# Side-chain replacements in a minibinder against a PPOX class F420-dependent oxidoreductase

The target was a PPOX class F420-dependent oxidoreductase from Gammaproteobacteria.

Target sequence: MANSLKDQRYLSLATQKRDATWVWTPIWFADAENGEFVAFSAGRAGKVKRIRNFSNVQVMACTVSGKALGEAHQGRARLIHDPTECDAAYQALKHKYGWQMRLLDFFSGLAGNIKRRQVIGFRIGEQL

Starting binder sequence: MLKFEPLMIRLLVEEVAANYEDEEDKEQAMISLLYSMFRKSGLSEKEAQKAAKDEAKEFLKNQ

Folding the sequences together gives this model.
Amino acid sequence: MANSLKDQRYLSLATQKRDATWVWTPIWFADAENGEFVAFSAGRAGKVKRIRNFSNVQVMACTVSGKALGEAHQGRARLIHDPTECDAAYQALKHKYGWQMRLLDFFSGLAGNIKRRQVIGFRIGEQL
Amino acid sequence: MLKFEPLMIRLLVEEVAANYEDEEDKEQAMISLLYSMFRKSGLSEKEAQKAAKDEAKEFLKNQ
Repeated sequence: MANSLKDQRYLSLATQKRDATWVWTPIWFADAENGEFVAFSAGRAGKVKRIRNFSNVQVMACTVSGKALGEAHQGRARLIHDPTECDAAYQALKHKYGWQMRLLDFFSGLAGNIKRRQVIGFRIGEQL
Repeated sequence: MLKFEPLMIRLLVEEVAANYEDEEDKEQAMISLLYSMFRKSGLSEKEAQKAAKDEAKEFLKNQ
């Protein structure tokens, strides 16, 4: 079930367009310990807009290149705005991805993009 | 001897692209940042330019 997902280094996250089609993108993610996973994206990215419109998502384990490693699971996503939750998510991601996260932050900081990030929370197994 | 994970590169160019609406502006901004990255990792000017153009083109193709 979902416990194999928490052990993965990468997930592919599907967000739904208005025409009901799904867009799959590989993400960095971390376990937030309360049954929720966390990730981030550029605040103006398509996946953030799609989650704002439709909270239903799909998730599957994937390779670093995005190749599927298992079944898709249904889930629900939310956009996280609380500063304490955002800080915890960021620290979990920094812990998991280590120096790769430091490199990303270095180059994102040069471009002025870090302040425009949106933290995303998502859970698996949420039925409507 | 910096190694850039492909997903880190993907996340970075996604952030850069989000700042622009014009496709030519997106591509140029991505190339500029990626070039700087690849030079810091030890690639020559020629190697860094080629790698930066290839990565930007790949991202825009799959967007």

All structures and outcomes described here were predicted computationally, and none was tested by experiment.

## The N-terminal loop and the first helix

The first mutant, with binder replacements F4Q and E14R, scored far below the starting sequence. F4, in the N-terminal loop, had rested against target L103 and F107, while E14, in the first helix, had formed a hydrogen bond with target S41 and a salt bridge with K47. The mutant could not be placed reliably. Lost nonpolar contact and repulsion from K47 were both plausible causes.

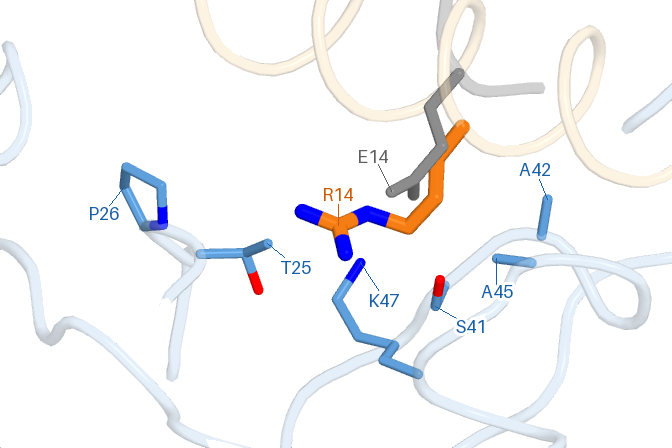
E14R laid onto the earlier pose near target S41, A45 and K47, with the old side chain gray, the new one orange and target residues blue. Here and below, any dashes link polar atoms that lie close in one sampled model; the text counts only contacts that most of the models share.

Together, E5D, E15D and M37V left predicted binding essentially unchanged. The shorter acids preserved the salt bridges from binder position 5 to target R9 and from position 15 to target R117, and V37, in the second helix, still reached target F107. The parent sequence, the best design so far, was retained.

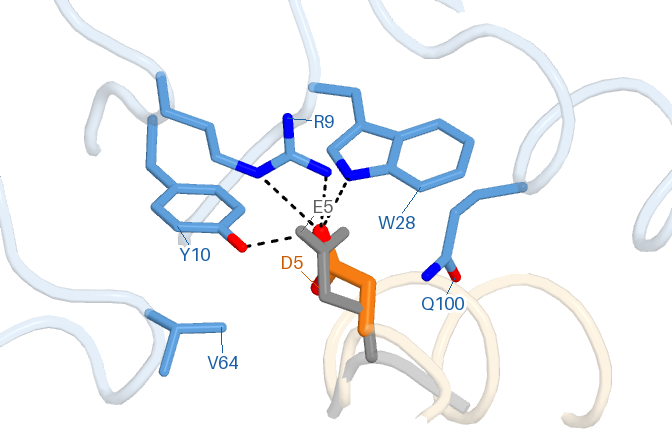
E5D among target R9, Y10, W28 and Q100.

The combination of L7V and E15D was predicted to improve binding and became the parent sequence. The smaller V7 kept the leucine's contacts with target Y10, P26, I27 and W28. D15 still bonded to target S108 and R117 and added a backbone hydrogen bond with N113. Nearby, binder L11 gained contact with target F40, suggesting that the first helix sat more snugly.

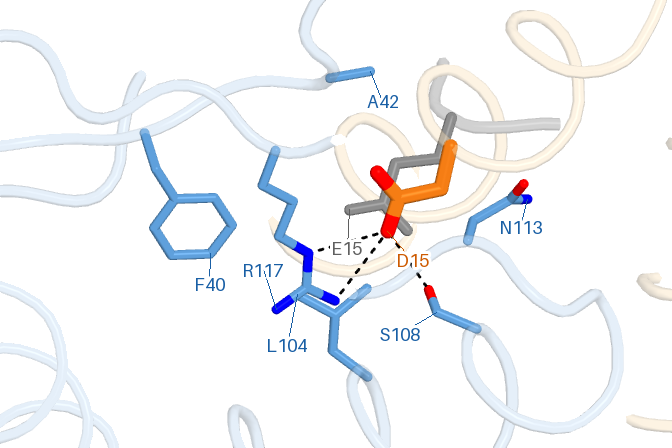
E15D beside target S108, N113 and R117.

L2V scored level with the parent sequence and was not kept. Binder L2 had only grazed target W99, and valine made fuller contact, but this change near the chain end apparently mattered little.

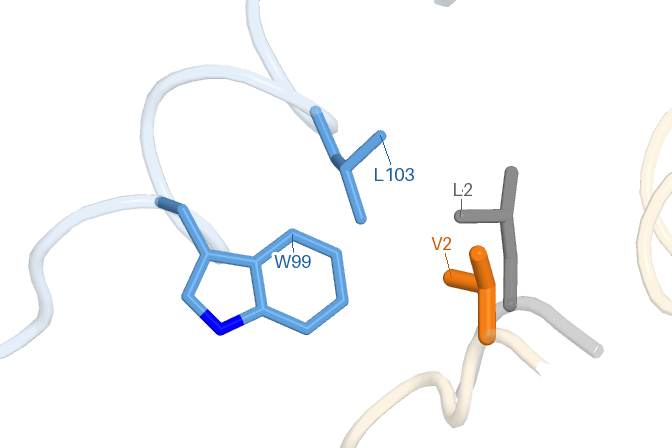
L2V near target W99 and L103.

Pairing F4M with E21Q was computed to be strongly unfavorable, and the model found no dependable binding arrangement. Methionine removed the aromatic ring that had lain against target L103 and F107. Glutamine removed the charge with which binder E21, in the loop between the helices, had paired with target R44. Either loss could have been responsible.

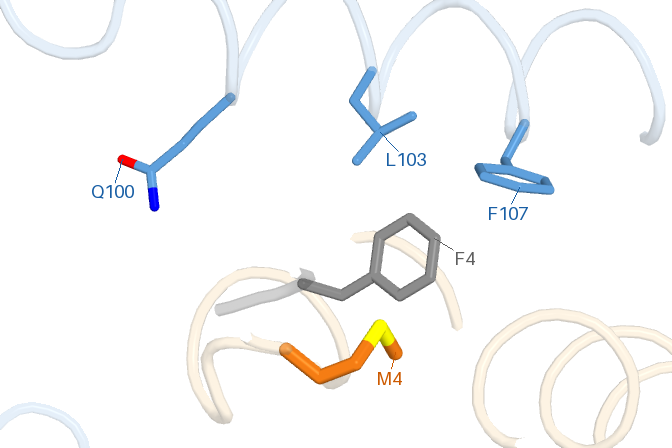
F4M near target Q100, L103 and F107.

The reversion D15E, made alone, was predicted to impair binding. Glutamate kept the bonds to target S108 and R117, but the backbone hydrogen bond with N113 disappeared, as did the contact between binder L11 and target F40. In this setting, the shorter acid seemed to fit the helix better against the target, and D15 stayed.

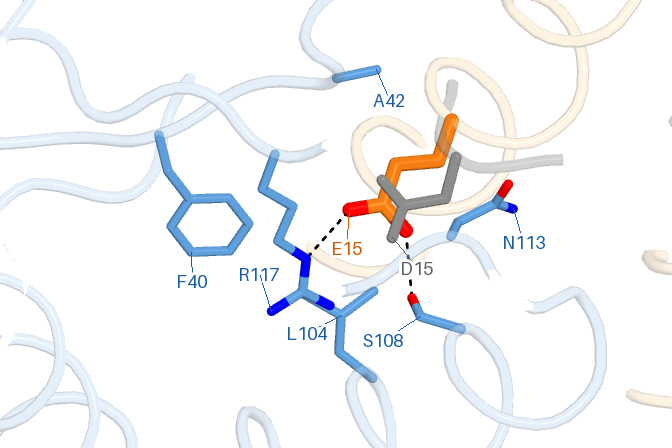
D15E beside target A42, S108, N113 and R117.

## The second helix and the nonpolar face of the first

S36K, in the binder's second helix, was superior by the score and was carried forward. Neither serine nor lysine touched the target consistently, and binder D15 even lost its backbone hydrogen bond with target N113, so the contacts did not explain the gain. Lysine favors a helix more than serine does, which may have contributed.

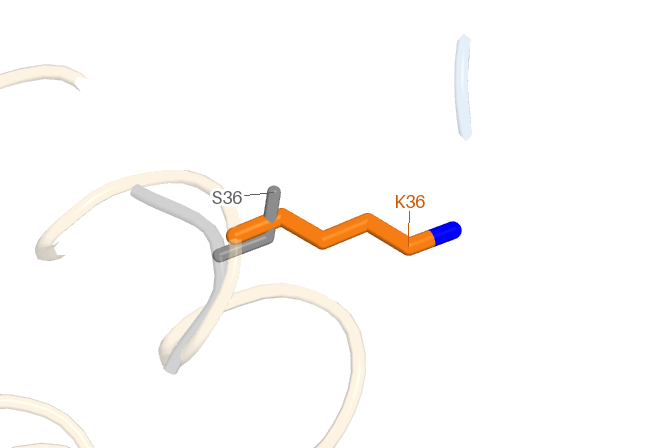
S36K, with no target residue close enough to be drawn.

A mutant carrying M8F, D15E and M37A scored far below the parent sequence and had no credible pose. Binder M8 had fitted against target W28 and L104, where a rigid ring may have been hard to accommodate. Alanine also shortened the side chain that had reached target F107, and D15E had already been unfavorable alone, so no single cause could be assigned.

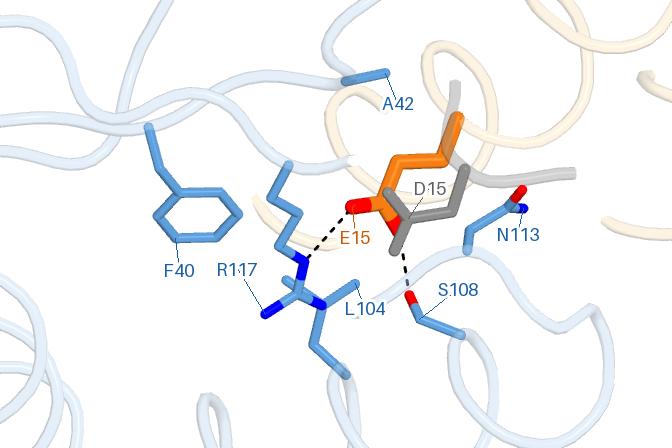
D15E near target S108, N113 and R117.

K3N, N19L and L33T were jointly computed to be favorable, and all entered the parent sequence. Binder N3 kept the backbone hydrogen bond to target Q100, which needed no particular side-chain group. At the end of the first helix, L19 exchanged a hydrogen bond with target R116 for close contact with G112 and N113. T33 stayed against target A111 but no longer reached F107. The new leucine surface may have helped, although it was not tested alone.

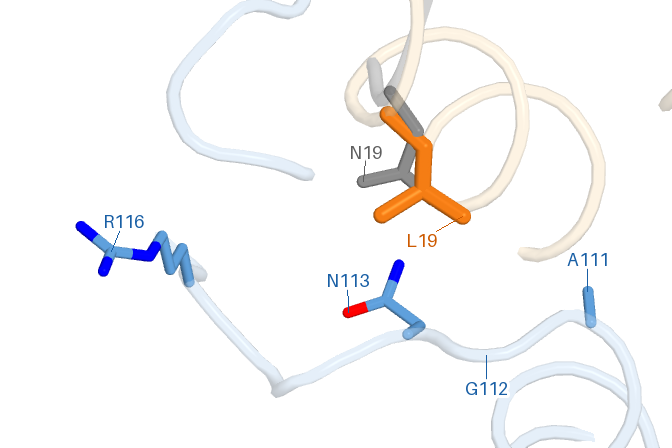
N19L beside target G112, N113 and R116.

F4H with L11F was predicted to impair binding severely, leaving the binder's position uncertain. Binder L11 had been seated among target W28, F40 and L104, a site that phenylalanine could have overfilled. At the same time, histidine placed a more polar ring where binder F4 had touched target L103.

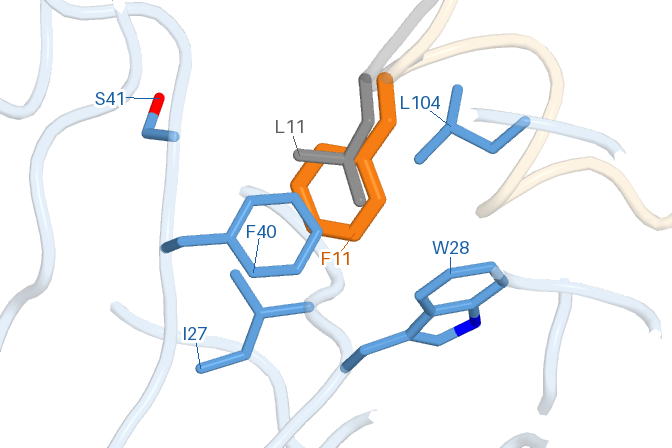
L11F among target W28, F40 and L104.

N3P and M8L together made no appreciable difference to the score and were not adopted. Binder L8 kept contact with target W28 and met Q100 and L103 in place of L104. P3 lost the backbone hydrogen bond to target Q100, while binder E5 gave up its salt bridge with R9 but gained other contacts. The region appeared able to absorb some rearrangement.

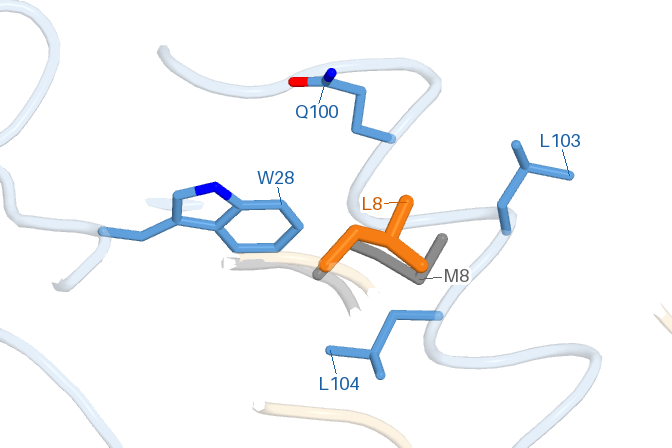
M8L among target W28, Q100, L103 and L104.

The mutant with L11K, D15E and T33L was far inferior by the score, and no trustworthy complex emerged. Lysine brought a charge to the nonpolar site formed by target W28, F40 and L104, where burial would be costly. This was the likeliest cause, since the other replacements, beside target R117 and A111, restored residues present in earlier, well-defined complexes.

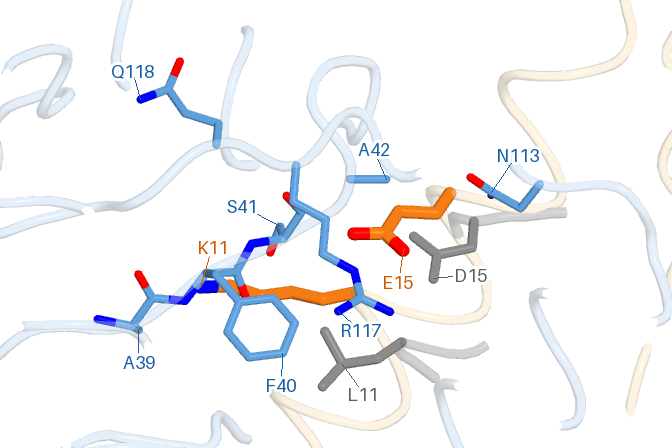
D15E and L11K laid onto the earlier pose near target F40, N113 and R117.

E23Y and M30I, both in the second helix, were computed to be highly unfavorable as a pair. Neither position made lasting contact with the target before or after. Elsewhere, binder E5 lost its salt bridge with target R9, and binder L12 and E14 drew away from S108 and A45. An indirect effect through the binder's fold was possible, but the contacts did not account for so large a decline.

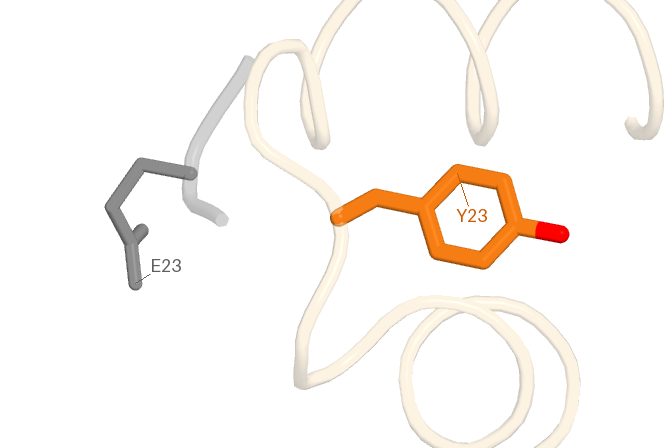
E23Y, with the old binder laid onto the new pose and no target residue close enough to be drawn.

## The acidic contacts and the helical surface around target F107

Combining E5Q, R10K and L19M gave a mutant that scored below the parent sequence. Binder Q5 kept its hydrogen bond with target Y10 but lost the one with W28 and the salt bridge with R9. K10 settled against target P26, and M19 reproduced the leucine's contacts with G112 and N113. The weakened polar network at position 5 was a reasonable suspect, though the R9 bridge had once been lost without penalty.

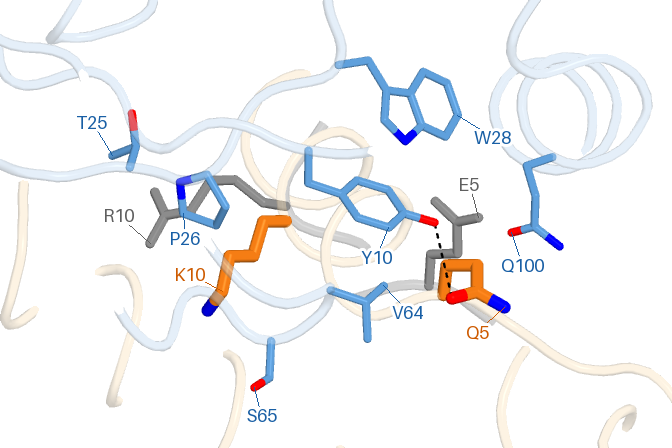
E5Q and R10K near target Y10, P26, W28 and Q100.

V7L, L11I and D15E produced no clear change in predicted binding, so the parent sequence stood. Binder L7 and I11 met the same target residues as their predecessors, and E15 held S108 and R117, although binder A18 and E21 lost contact with target R44. Isoleucine was thus tolerated at position 11, and the cost of glutamate at 15 apparently depended on the surrounding sequence.

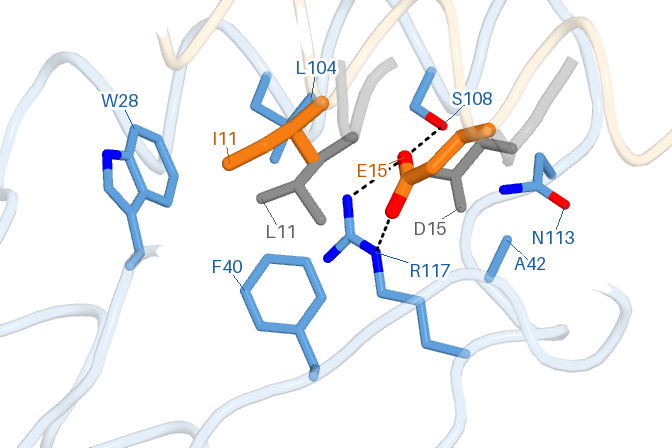
D15E and L11I near target W28, F40, L104, S108 and R117.

Predicted binding fell sharply with L12E, E21W and M37Q, and the binder could not be located with confidence. Binder L12 had lain against target L104, F107 and S108, a largely nonpolar surface poorly suited to a carboxylate. The mutant also removed the acid paired with target R44 and put a polar amide beside F107, so each replacement could have contributed.

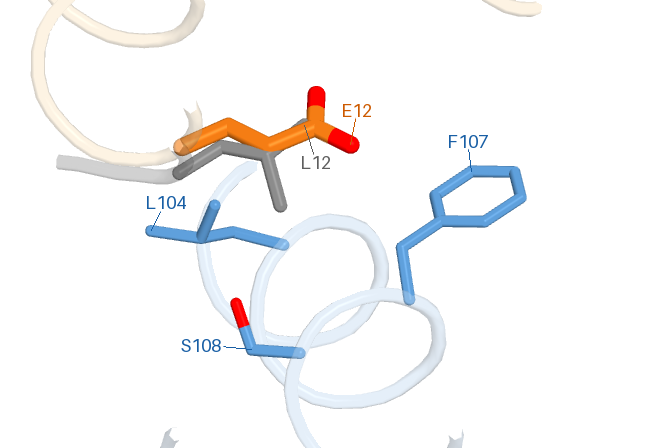
L12E beside target L104, F107 and S108.

V7N, E14R and Y20L likewise scored far below the parent sequence, with no reliable pose. Asparagine introduced a polar group against target Y10, P26, I27 and W28, and arginine again replaced the acid paired with K47. Binder Y20 had only brushed target R44. Both mutants containing E14R fared badly, consistent with charge repulsion, although neither isolated it.

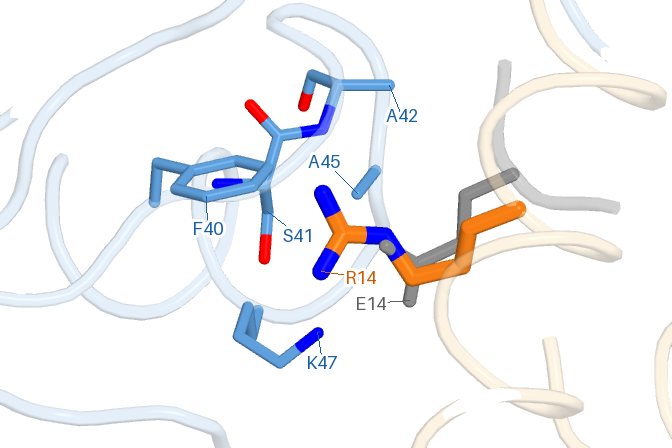
E14R laid onto the earlier pose near target S41, A45 and K47.

F4L and K40F together were predicted to improve binding, and both were carried forward. Binder L4 touched target W99 instead of L103, while the new binder F40, in the second helix, covered L103 as well as the F107 that lysine had contacted. Binder L2 and K36 also gained contact with target W99 and F107, respectively. Broader coverage of this hydrophobic surface probably helped, and the new ring may have compensated for the one removed.

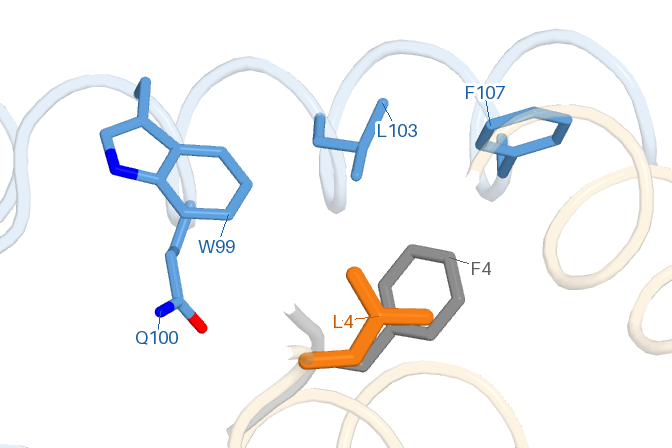
F4L near target W99, L103 and F107.

N3P with A18S scored about the same as the parent sequence and was not retained. This time binder P3 preserved the backbone hydrogen bond to target Q100, and it touched W99 while binder L4 lost that contact. S18 stayed against target R44 and added a hydrogen bond with N113, without evident net benefit.

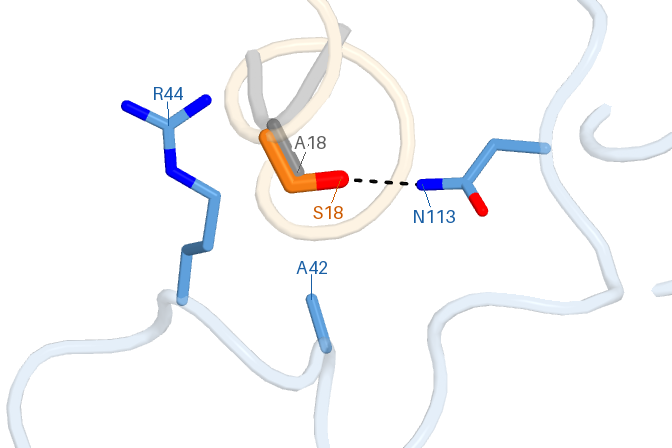
A18S near target A42, R44 and N113.

## What the target wants from a binder

The best design carried K3N, F4L, L7V, E15D, N19L, L33T, S36K and K40F. It scored far above the starting sequence, and its interface was modelled with confidence.

Final binder sequence: MLNLEPVMIRLLVEDVAALYEDEEDKEQAMISTLYKMFRFSGLSEKEAQKAAKDEAKEFLKNQ

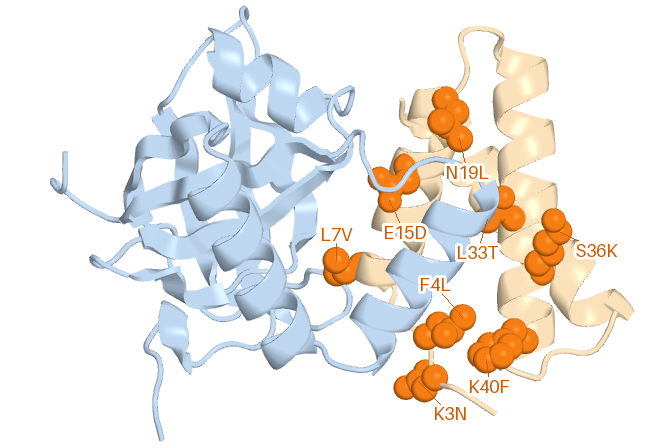
The whole final complex, with the target pale blue, the binder pale orange and the side chains that differ from the start as orange spheres.

The predictions favored an aliphatic face on the first helix, with binder positions 7, 8, 11 and 12 covering target Y10, P26, I27, W28, F40, L104 and F107. Valine or leucine served at 7, methionine or leucine at 8, leucine or isoleucine at 11, and leucine at 12. Aromatic, polar or charged replacements on this face appeared only in mutants that scored very poorly, though always alongside other changes.

Around that face, the predictions favored acids at binder positions 5, 14, 15 and 21, opposite target R9, K47, R117 and R44. Aspartate was preferred at 15, the only one of these positions tested alone. Neutralizing or reversing these charges accompanied lower scores and appeared best avoided.

The higher-scoring designs also placed leucine at binder position 19 against target G112 and N113, and covered W99, L103 and F107 with leucine at 4 and phenylalanine at 40, supported by methionine at 37. Positions 2, 3 and 18 tolerated the changes tried. Residues without steady target contact still mattered: the predictions favored lysine over serine at 36 and disfavored combining tyrosine at 23 with isoleucine at 30.